# Redesigning a minibinder against an RNA 2',3'-cyclic phosphodiesterase

The target is RNA 2',3'-cyclic phosphodiesterase from Pseudomonadota.

Target sequence: MPDRAGLTADGAVGATTARLFLALWPDAALRGQLAAQGRRLQQALGGRLTRPETIHLTLVFIGNLARTRLPELMAGLAGIEAAAVRMELDHAECWRHNHVAFVAPRRTPASLQELVGKLEAALTAAAIPFDRRPYRAHVTLVRRADCEKANPAQGRVSDTPEWGVFRPLTWSAGQFVLVESVPTPIGVRYDVLGSYVLL

Starting binder, 81 residues: MKKYGKYKVELLEFKKYPDFYFAEYKVEGKDFKANVIFIKKKGKKPFIFVSLPNGPILLSKKEYKELLEILKKAFKEKKKQ

Backbone model:
């Protein structure tokens, strides 16, 4: 499912390149909790659930990189010393511009900001392009959501009367992962190319 | 595959780049199977990136250090060839 200009449907670029991102990945227990929140969001907003095995928090989107540059990417990431990330996913929101419903921290933790900054600095030092749009930490749980059903006053699903009491989810992340997004006939498969232990 | 303590290790790829060595190993233990990328930059401690077949893995710091030490040994043996 390409959603941006500049990608081709023929796959010729995909055969010699890898579509990459850096992410935090939930363990089995947190994944189950996030999947349950996704079902609540879908009940409220409609749309399509994120498959539990693909639930994640993106740190940096790299996009297409020549496969011959993967060793340089990994060498650039080697030696990053960043603290483990602890965060509370304590609100839900629906973005009207892309119809994505998600959970997120109300305030991005300093450790998460520092990790993203170090990853971006490492990519820059290695001359590897990446998405430089402002970072917004979020965990996508529903796509094609009807955000008009979100709380009209604030746009936050977790603040609506129908939602009830939102229970925050704690995420303690001790590693980040390098992930390849591989197109399939019916969607996408995420292949974890490796994980990197945080301090 | 060659034994290093409780693990069996097979070198899949070994390349020298201008500023670092890159090696990929297949690593197997009793209930453990992983592909591991080993990076050694001049003058720096080596690093590993671990991939397990069942998706993202919460690798303990102890397990990370164990894998790192056995792959340091395998790397030194290959480098001498």
């Amino acid at each position: 499912m390409p959603d941006r200009a500049g990608l081709t449907a023929d796959g010729a670029v995909g055969a010699t390149t890898a579509r990459l991102f850096l992410a935090l990945w939930p363990d089995a227990a947190l994944r189950g909790q996030l999947a349950a929140q996704g079902r609540r969001l879908q009940q409220a907003l409609g749309g399509r659930l994120t498959r539990p095995e693909t639930i994640h928090l993106t740190l940096v989107f790299i996009g297409n990189l020549a496969r011959t540059r993967l060793p340089e990417l990994m060498a650039g990431l080697a030696g990053i010393e960043a603290a483990a990330v602890r965060m509370e996913l304590d609100h839900a929101e629906c973005w009207r511009h892309n119809h994505v419903a998600f959970v997120a921290p109300r305030r991005t933790p300093a450790s998460l900001q520092e990790l993203v900054g170090k990853l971006e600095a490492a990519l820059t030092a290695a001359a590897i392009p990446f998405d430089r749009r402002p970072y917004r930490a979020h965990v996508t749980l529903v796509r094609r959501a009807d955000c008009e059903k979100a709380n009209p006053a604030q746009g936050r699903v977790s603040d609506t009367p129908e939602w009830g009491v939102f229970r925050p989810l704690t995420w303690s992340a001790g590693q980040f992962v390098l992930v390849e997004s591989v197109p399939t006939p019916i969607g996408v498969r995420y292949d974890v190319l490796g994980s990197y232990v945080l301090l | 595959m060659k034994k290093y303590g409780k693990y069996k290790v097979e070198l899949l790829e070994f390349k020298k780049y201008p500023d670092f060595y890159f090696a990929e190993y297949k690593v197997e233990g009793k209930d453990f199977k992983a592909n591991v990328i080993f990076i050694k930059k001049k003058g720096k401690k080596p690093f590993i990136f671990v991939s397990l077949p069942n998706g993202p893995i919460l690798l303990s710091k102890k397990e990370y250090k164990e894998l790192l030490e056995i792959l340091k040994k395998a790397f030194k043996e290959k480098k001498k060839q």

Every structure and every outcome below is computed, not measured, so "stronger" and "weaker" always refer to predicted binding.

## 1. P56W and K61I

P56W and K61I, made together on the starting design, are predicted to diminish binding greatly, and the starting design remains the current lead. P56 lies in the loop between strand 5 and helix 1, where it rests against W25 and V192 of the target. K61, on helix 1, has only light contact with the target's V197, L198 and L199. With both changes in place, the model no longer settles on a reliable placement for the binder. Tryptophan is much bulkier and more rigid than proline, so it may be hard to fit in this loop, but K61I could share the blame.

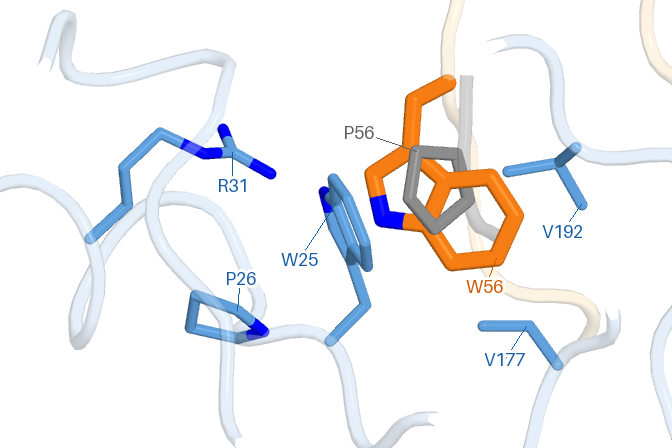
Close-up of P56W, with the old side chain in gray, the new one in orange and target residues W25, P26, R31, V177 and V192 in blue. Dashes in these pictures mark polar contacts in a single prediction; the text follows the consensus of the predictions, so the two can differ.

## 2. I37E and Y64W

With I37E and Y64W, the binder is expected to be much weaker, so the current lead is unchanged. I37 sits on strand 4 and presses its greasy side chain against the target's M74. Y64, on helix 1, lies against the target's V197. Neither contact can be read with confidence in the variant, because its position on the target is uncertain. A likely contributor is the glutamate, which puts a negative charge where a hydrophobic side chain had met methionine. What Y64W adds to the loss cannot be separated out.

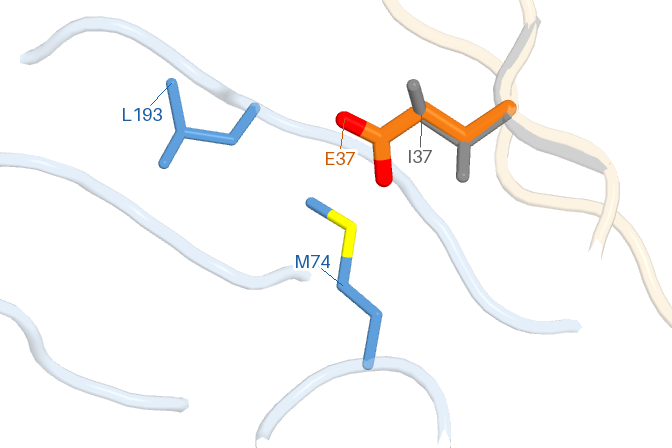
Close-up of I37E, laid onto the earlier design's pose, with target residues M74 and L193.

## 3. K41E and I48T

K41E and I48T give a variant that is far inferior by the score, and it is not carried forward. In the current lead, the side chain of K41, on strand 4, hydrogen-bonds to the backbone of the target's A75. I48, on strand 5, only grazes the target's S195 and Y196. The variant has no dependable bound arrangement. Glutamate is shorter than lysine and carries the opposite charge, so it probably cannot stand in for lysine here. I48T swaps a greasy side chain for a more polar one, and its share of the loss is unknown.

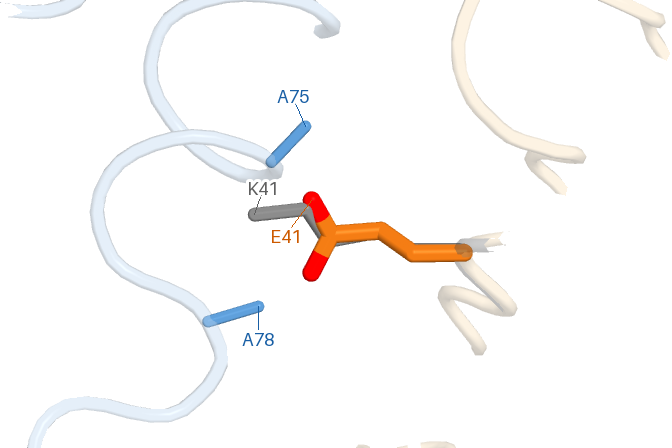
Close-up of K41E, laid onto the earlier design's pose, with target residues A75 and A78.

## 4. Y17F and F20L

Y17F and F20L together bring a large predicted loss, leaving the current lead in place. Both residues belong to the aromatic patch facing the target's first contact helix: Y17, on strand 2, lies against P71, while F20, on strand 3, covers P71, E72 and A75. The variant is not placed reliably, so its own contacts say little. Leucine is smaller than phenylalanine and lacks the flat ring, which may leave this surface less well covered. Y17F keeps the ring and removes only a hydroxyl, yet it cannot be cleared of blame.

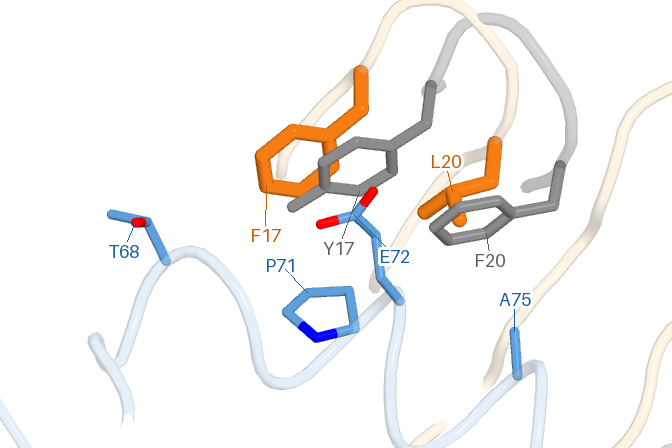
Close-up of F20L and Y17F, with target residues T68, P71, E72 and A75.

## 5. P56K and Q81E

P56K and Q81E are predicted to boost binding, and this variant becomes the current lead. The loop residue P56 had rested against the target's W25 and V192; K56 makes no lasting contact with the target. Residue 81, at the binder's C-terminal end, touches nothing on the target as either glutamine or glutamate. The design therefore gains by the score while giving up a contact, and the contacts do not explain why. Nor is it clear which of the two changes matters.

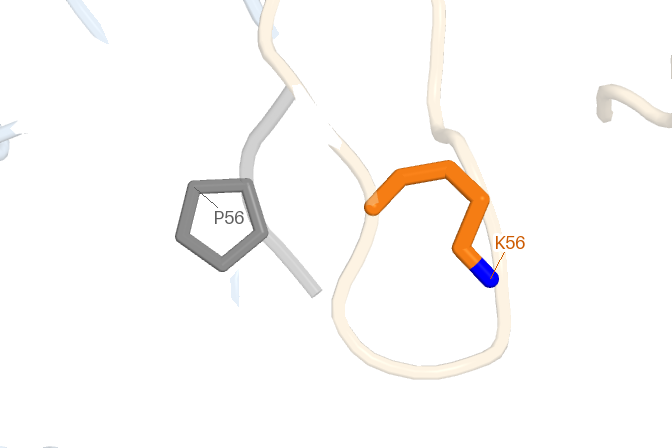
Close-up of P56K, with the old binder laid onto the new pose; no target residue is close enough to be drawn.

## 6. L52Q and L58Q

The pair L52Q and L58Q is inferior by the score, so the current lead holds. L58 sits in the loop before helix 1, against the target's Q175. As glutamine it keeps that contact and adds a side-chain hydrogen bond to the backbone of the target's W25. Q52 gains only a light touch on V192. Nearby, F49 now reaches G194 and the S51 side chain bonds to the backbone of L193, but a backbone hydrogen bond between V50 and the target's S195 disappears. Burying a polar amide in place of a greasy side chain may cost more than the new bonds return.

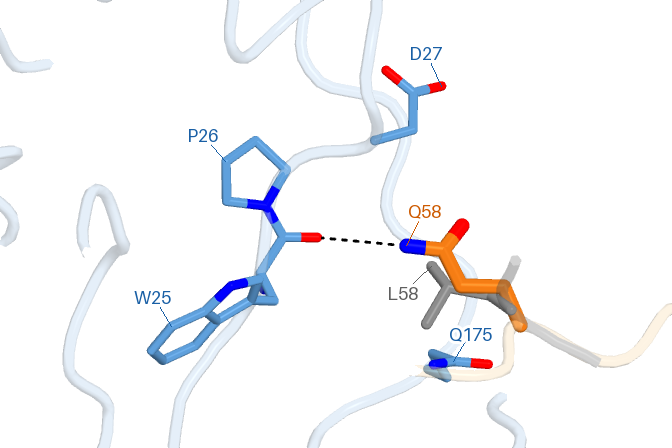
Close-up of L58Q, with target residues W25, P26, D27 and Q175.

## 7. V50A and Y64L

V50A and Y64L are expected to make a far weaker binder, and neither is kept. V50, on strand 5, pairs with the target's S195 through backbone hydrogen bonds. In the variant those bonds are gone, and A50 has only slight contact with L193 and G194. L64 still lies against V197, as Y64 did, though the bond from the K61 side chain to the backbone of L199 is lost. Alanine's smaller side chain may hold this edge less firmly, but the two changes cannot be told apart.

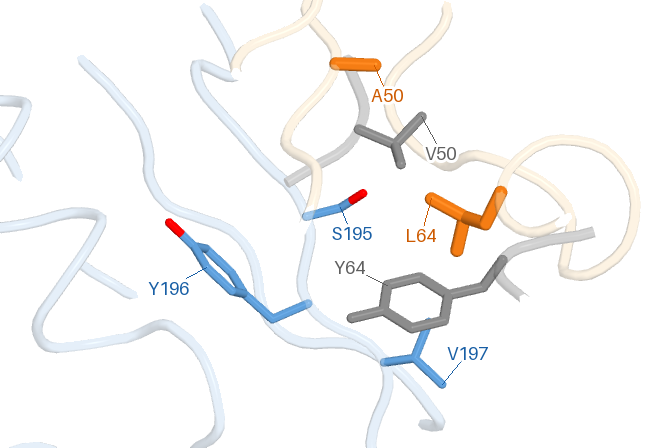
Close-up of V50A and Y64L, with target residues S195, Y196 and V197.

## 8. Y17K and K41E

Y17K and K41E cause a large predicted loss, and the current lead stands. Y17 offers its ring to the target's P71. K41 lies against A75 and hydrogen-bonds to its backbone. Once again the variant has no trustworthy placement. Lysine lacks the aromatic face that Y17 presents to proline, while K41E reverses a charge, as it did in trial 3. Both appearances of K41E come with a second change, so the evidence against it is consistent but not isolated.

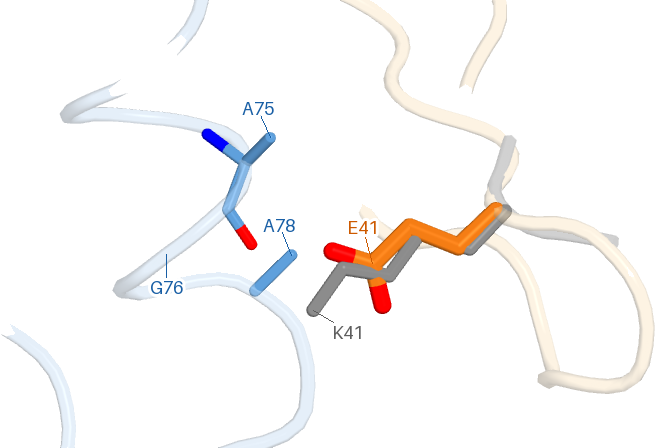
Close-up of K41E, laid onto the earlier design's pose, with target residues A75, G76 and A78.

## 9. I48M and L58I

I48M and L58I yield a variant that is predicted to bind less well, so the current lead does not change. At position 58, isoleucine makes only light contact with the target's D27 and Q175, where leucine had sat firmly against Q175. At position 48, on strand 5, methionine still grazes S195 but no longer touches Y196. Leucine and isoleucine are similarly greasy, so side-chain shape is the likelier issue in the loop, if L58I is responsible at all.

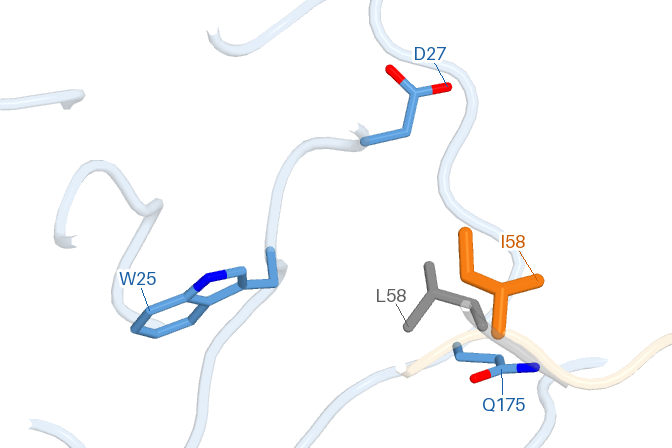
Close-up of L58I, with target residues W25, D27 and Q175.

## 10. F47G and I57E

F47G and I57E together are superior by the score, and the variant becomes the current lead. F47, on strand 5, had covered the target's A78, G79 and Y196; G47 leaves only faint contact with A78 and Y196. Position 57, in the loop before helix 1, has no lasting target contact before or after. Elsewhere, the binder's E24 forms a salt bridge with the target's R4, while K41 no longer lies against A75. Losing a large aromatic contact would ordinarily look harmful, and the contacts do not account for the gain.

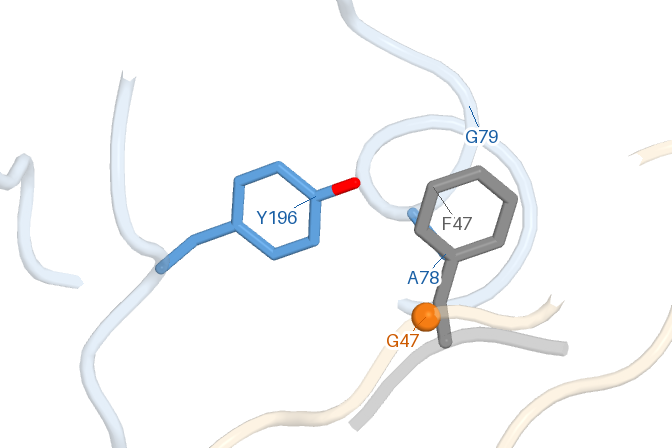
Close-up of F47G, with target residues A78, G79 and Y196.

## 11. S51K and L58F

With S51K and L58F there is a further predicted gain, and both changes are carried forward in the current lead. F58 keeps the contacts L58 made with the target's D27 and Q175 and also reaches P26. K51, on strand 5, touches V192 and L193 as lightly as serine did. The E24 salt bridge with R4 and the contact between K61 and V197 are both lost, so neither seems essential. The larger, aromatic phenylalanine plausibly helps by covering more of the target, though S51K may contribute.

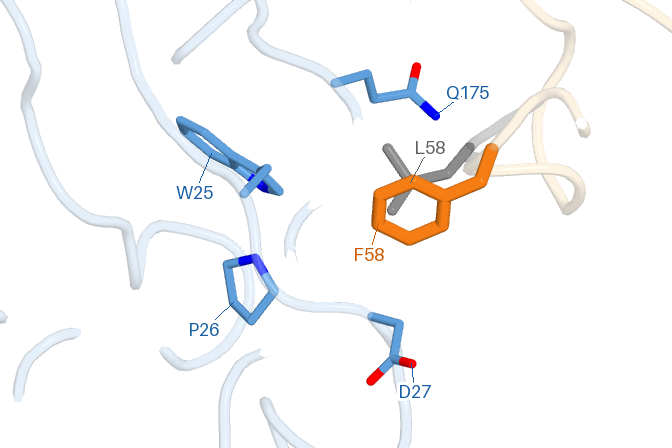
Close-up of L58F, with target residues W25, P26, D27 and Q175.

## 12. K41R and E57H

K41R and E57H leave predicted binding about level, and the current lead is retained. R41 gives up the side-chain bond to the backbone of the target's A75 but lies against that residue instead. Position 57 still makes no lasting contact, and a backbone hydrogen bond between V50 and S195 is lost. Arginine preserves lysine's positive charge, which may be why this pair is tolerated when both pairs containing K41E fare so badly.

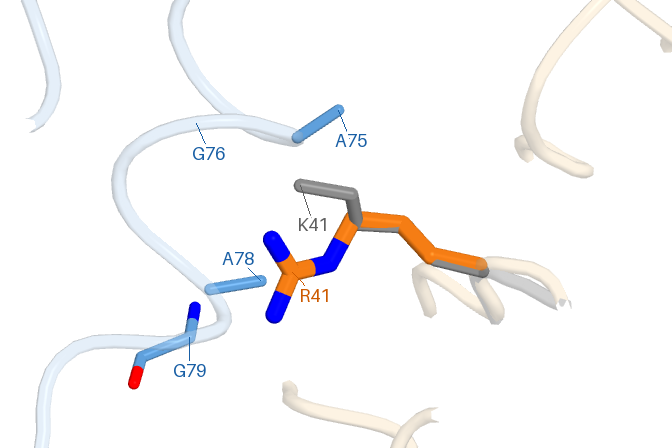
Close-up of K41R, with target residues A75, G76, A78 and G79.

## 13. D31E and N35E

D31E and N35E are expected to weaken the binder severely, and the current lead is kept. D31 is in the loop before strand 4 and N35 is on that strand; neither has a lasting contact with the target. The variant's placement is too uncertain to interpret. D31E preserves the charge and N35E adds one, but the contacts do not explain so large a loss.

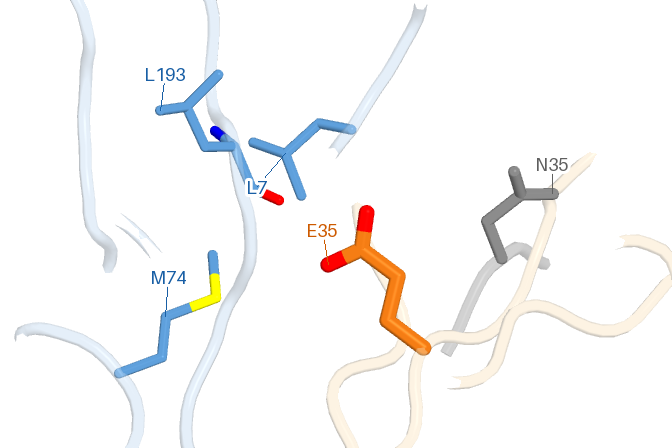
Close-up of N35E, laid onto the earlier design's pose, with target residues L7, M74 and L193.

## 14. F49R and F58Y

F49R and F58Y are far inferior by the score, and the current lead remains. F49, on strand 5, fills a greasy area formed by the target's M74, L77, A78 and Y196. F58 covers P26, D27 and Q175. The model finds no reliable arrangement for the variant. Arginine brings a positive charge into mostly hydrophobic surroundings, a probable source of trouble. F58Y adds only a hydroxyl, but its effect is not isolated.

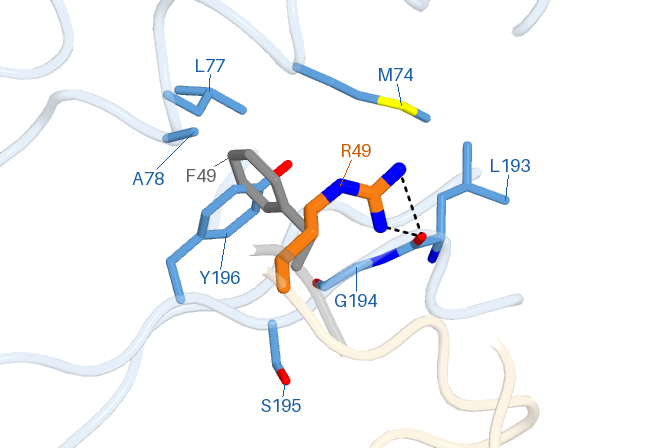
Close-up of F49R, with target residues M74, L77, A78, L193, G194, S195 and Y196.

## 15. D19N and F22Y

D19N and F22Y make essentially no difference to predicted binding, so the current lead stays. F22, on strand 3, lies against the target's P71, and tyrosine does the same. D19, in the loop before that strand, touches nothing on the target as aspartate or asparagine. Tyrosine retains the aromatic ring, which fits with the unchanged result.

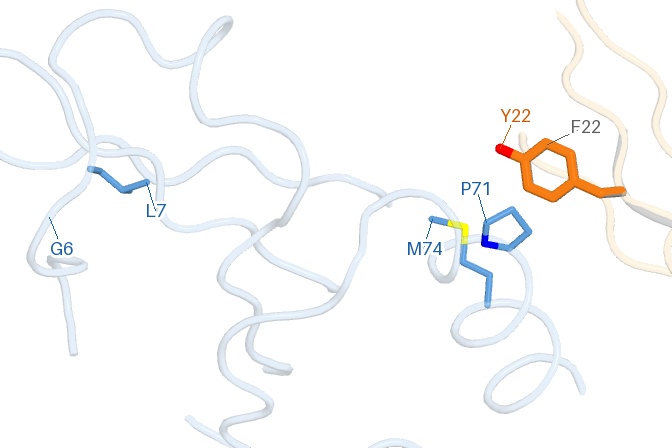
Close-up of F22Y, with target residues G6, L7, P71 and M74.

## 16. G47S and E57N

G47S and E57N are predicted to diminish binding, and they are not adopted. S47 actually gains contacts: it sits against the target's A78, and its side chain bonds to the backbone of G79. K51 also moves into firmer contact with L193, while position 57 remains out of touch with the target. More contacts accompany a poorer score here, and the contacts offer no explanation.

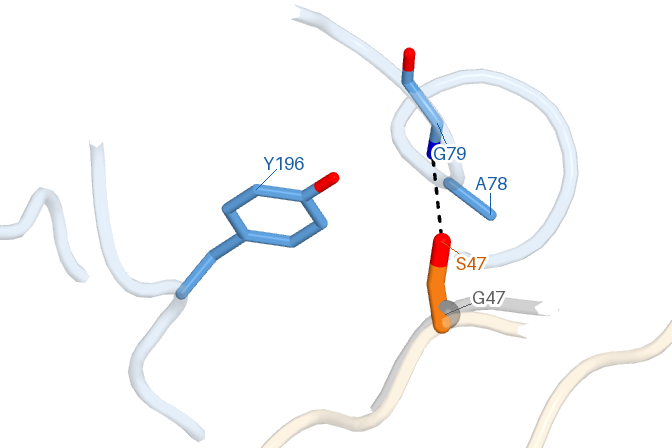
Close-up of G47S, with target residues A78, G79 and Y196.

## The final design

The overall best is the lead from trial 11, carrying P56K, Q81E, F47G, I57E, S51K and L58F. It shows a large predicted gain over the starting design.

Final binder sequence: MKKYGKYKVELLEFKKYPDFYFAEYKVEGKDFKANVIFIKKKGKKPGIFVKLPNGKEFLSKKEYKELLEILKKAFKEKKKE

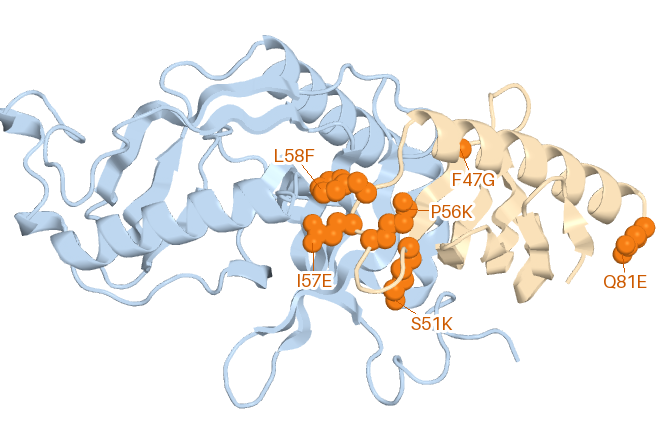
The whole final complex, with the target in pale blue, the binder in pale orange and the side chains that differ from the start as orange spheres.

## What this target wants from a binder

The predictions favor a greasy, largely aromatic face against the target's P71 to A78 region. In the final model, Y17, F20 and F22 gather around P71, I37 and I39 cover M74 and its neighbors, and F49 fills the space between M74, L77, A78 and Y196. Pairs that put charge at 17, 37 or 49 all score far worse, as does the pair that shrinks F20. At 22, either phenylalanine or tyrosine appears acceptable.

Position 41 favors a positive charge beside A75: lysine is kept, arginine comes out level, and glutamate appears in two heavy losses. On strand 5, V50 pairs with the target's S195 through its backbone, and valine looks safer than alanine, although V50A was seen only alongside Y64L.

In the loop before helix 1, position 58 favors phenylalanine, which spans P26, D27 and Q175. Leucine serves less well, and the pairs with glutamine, isoleucine or tyrosine there all lose ground. Position 56 accepts lysine, while tryptophan belongs to a failed pair.

Contact alone is a poor guide. Glycine at 47 belongs to a winning pair despite touching less, and serine there belongs to a losing pair despite touching more. Residues away from the interface deserve care too, since D31E with N35E is predicted to be very costly. Almost every change came with a partner, so these are preferences to weigh, not rules.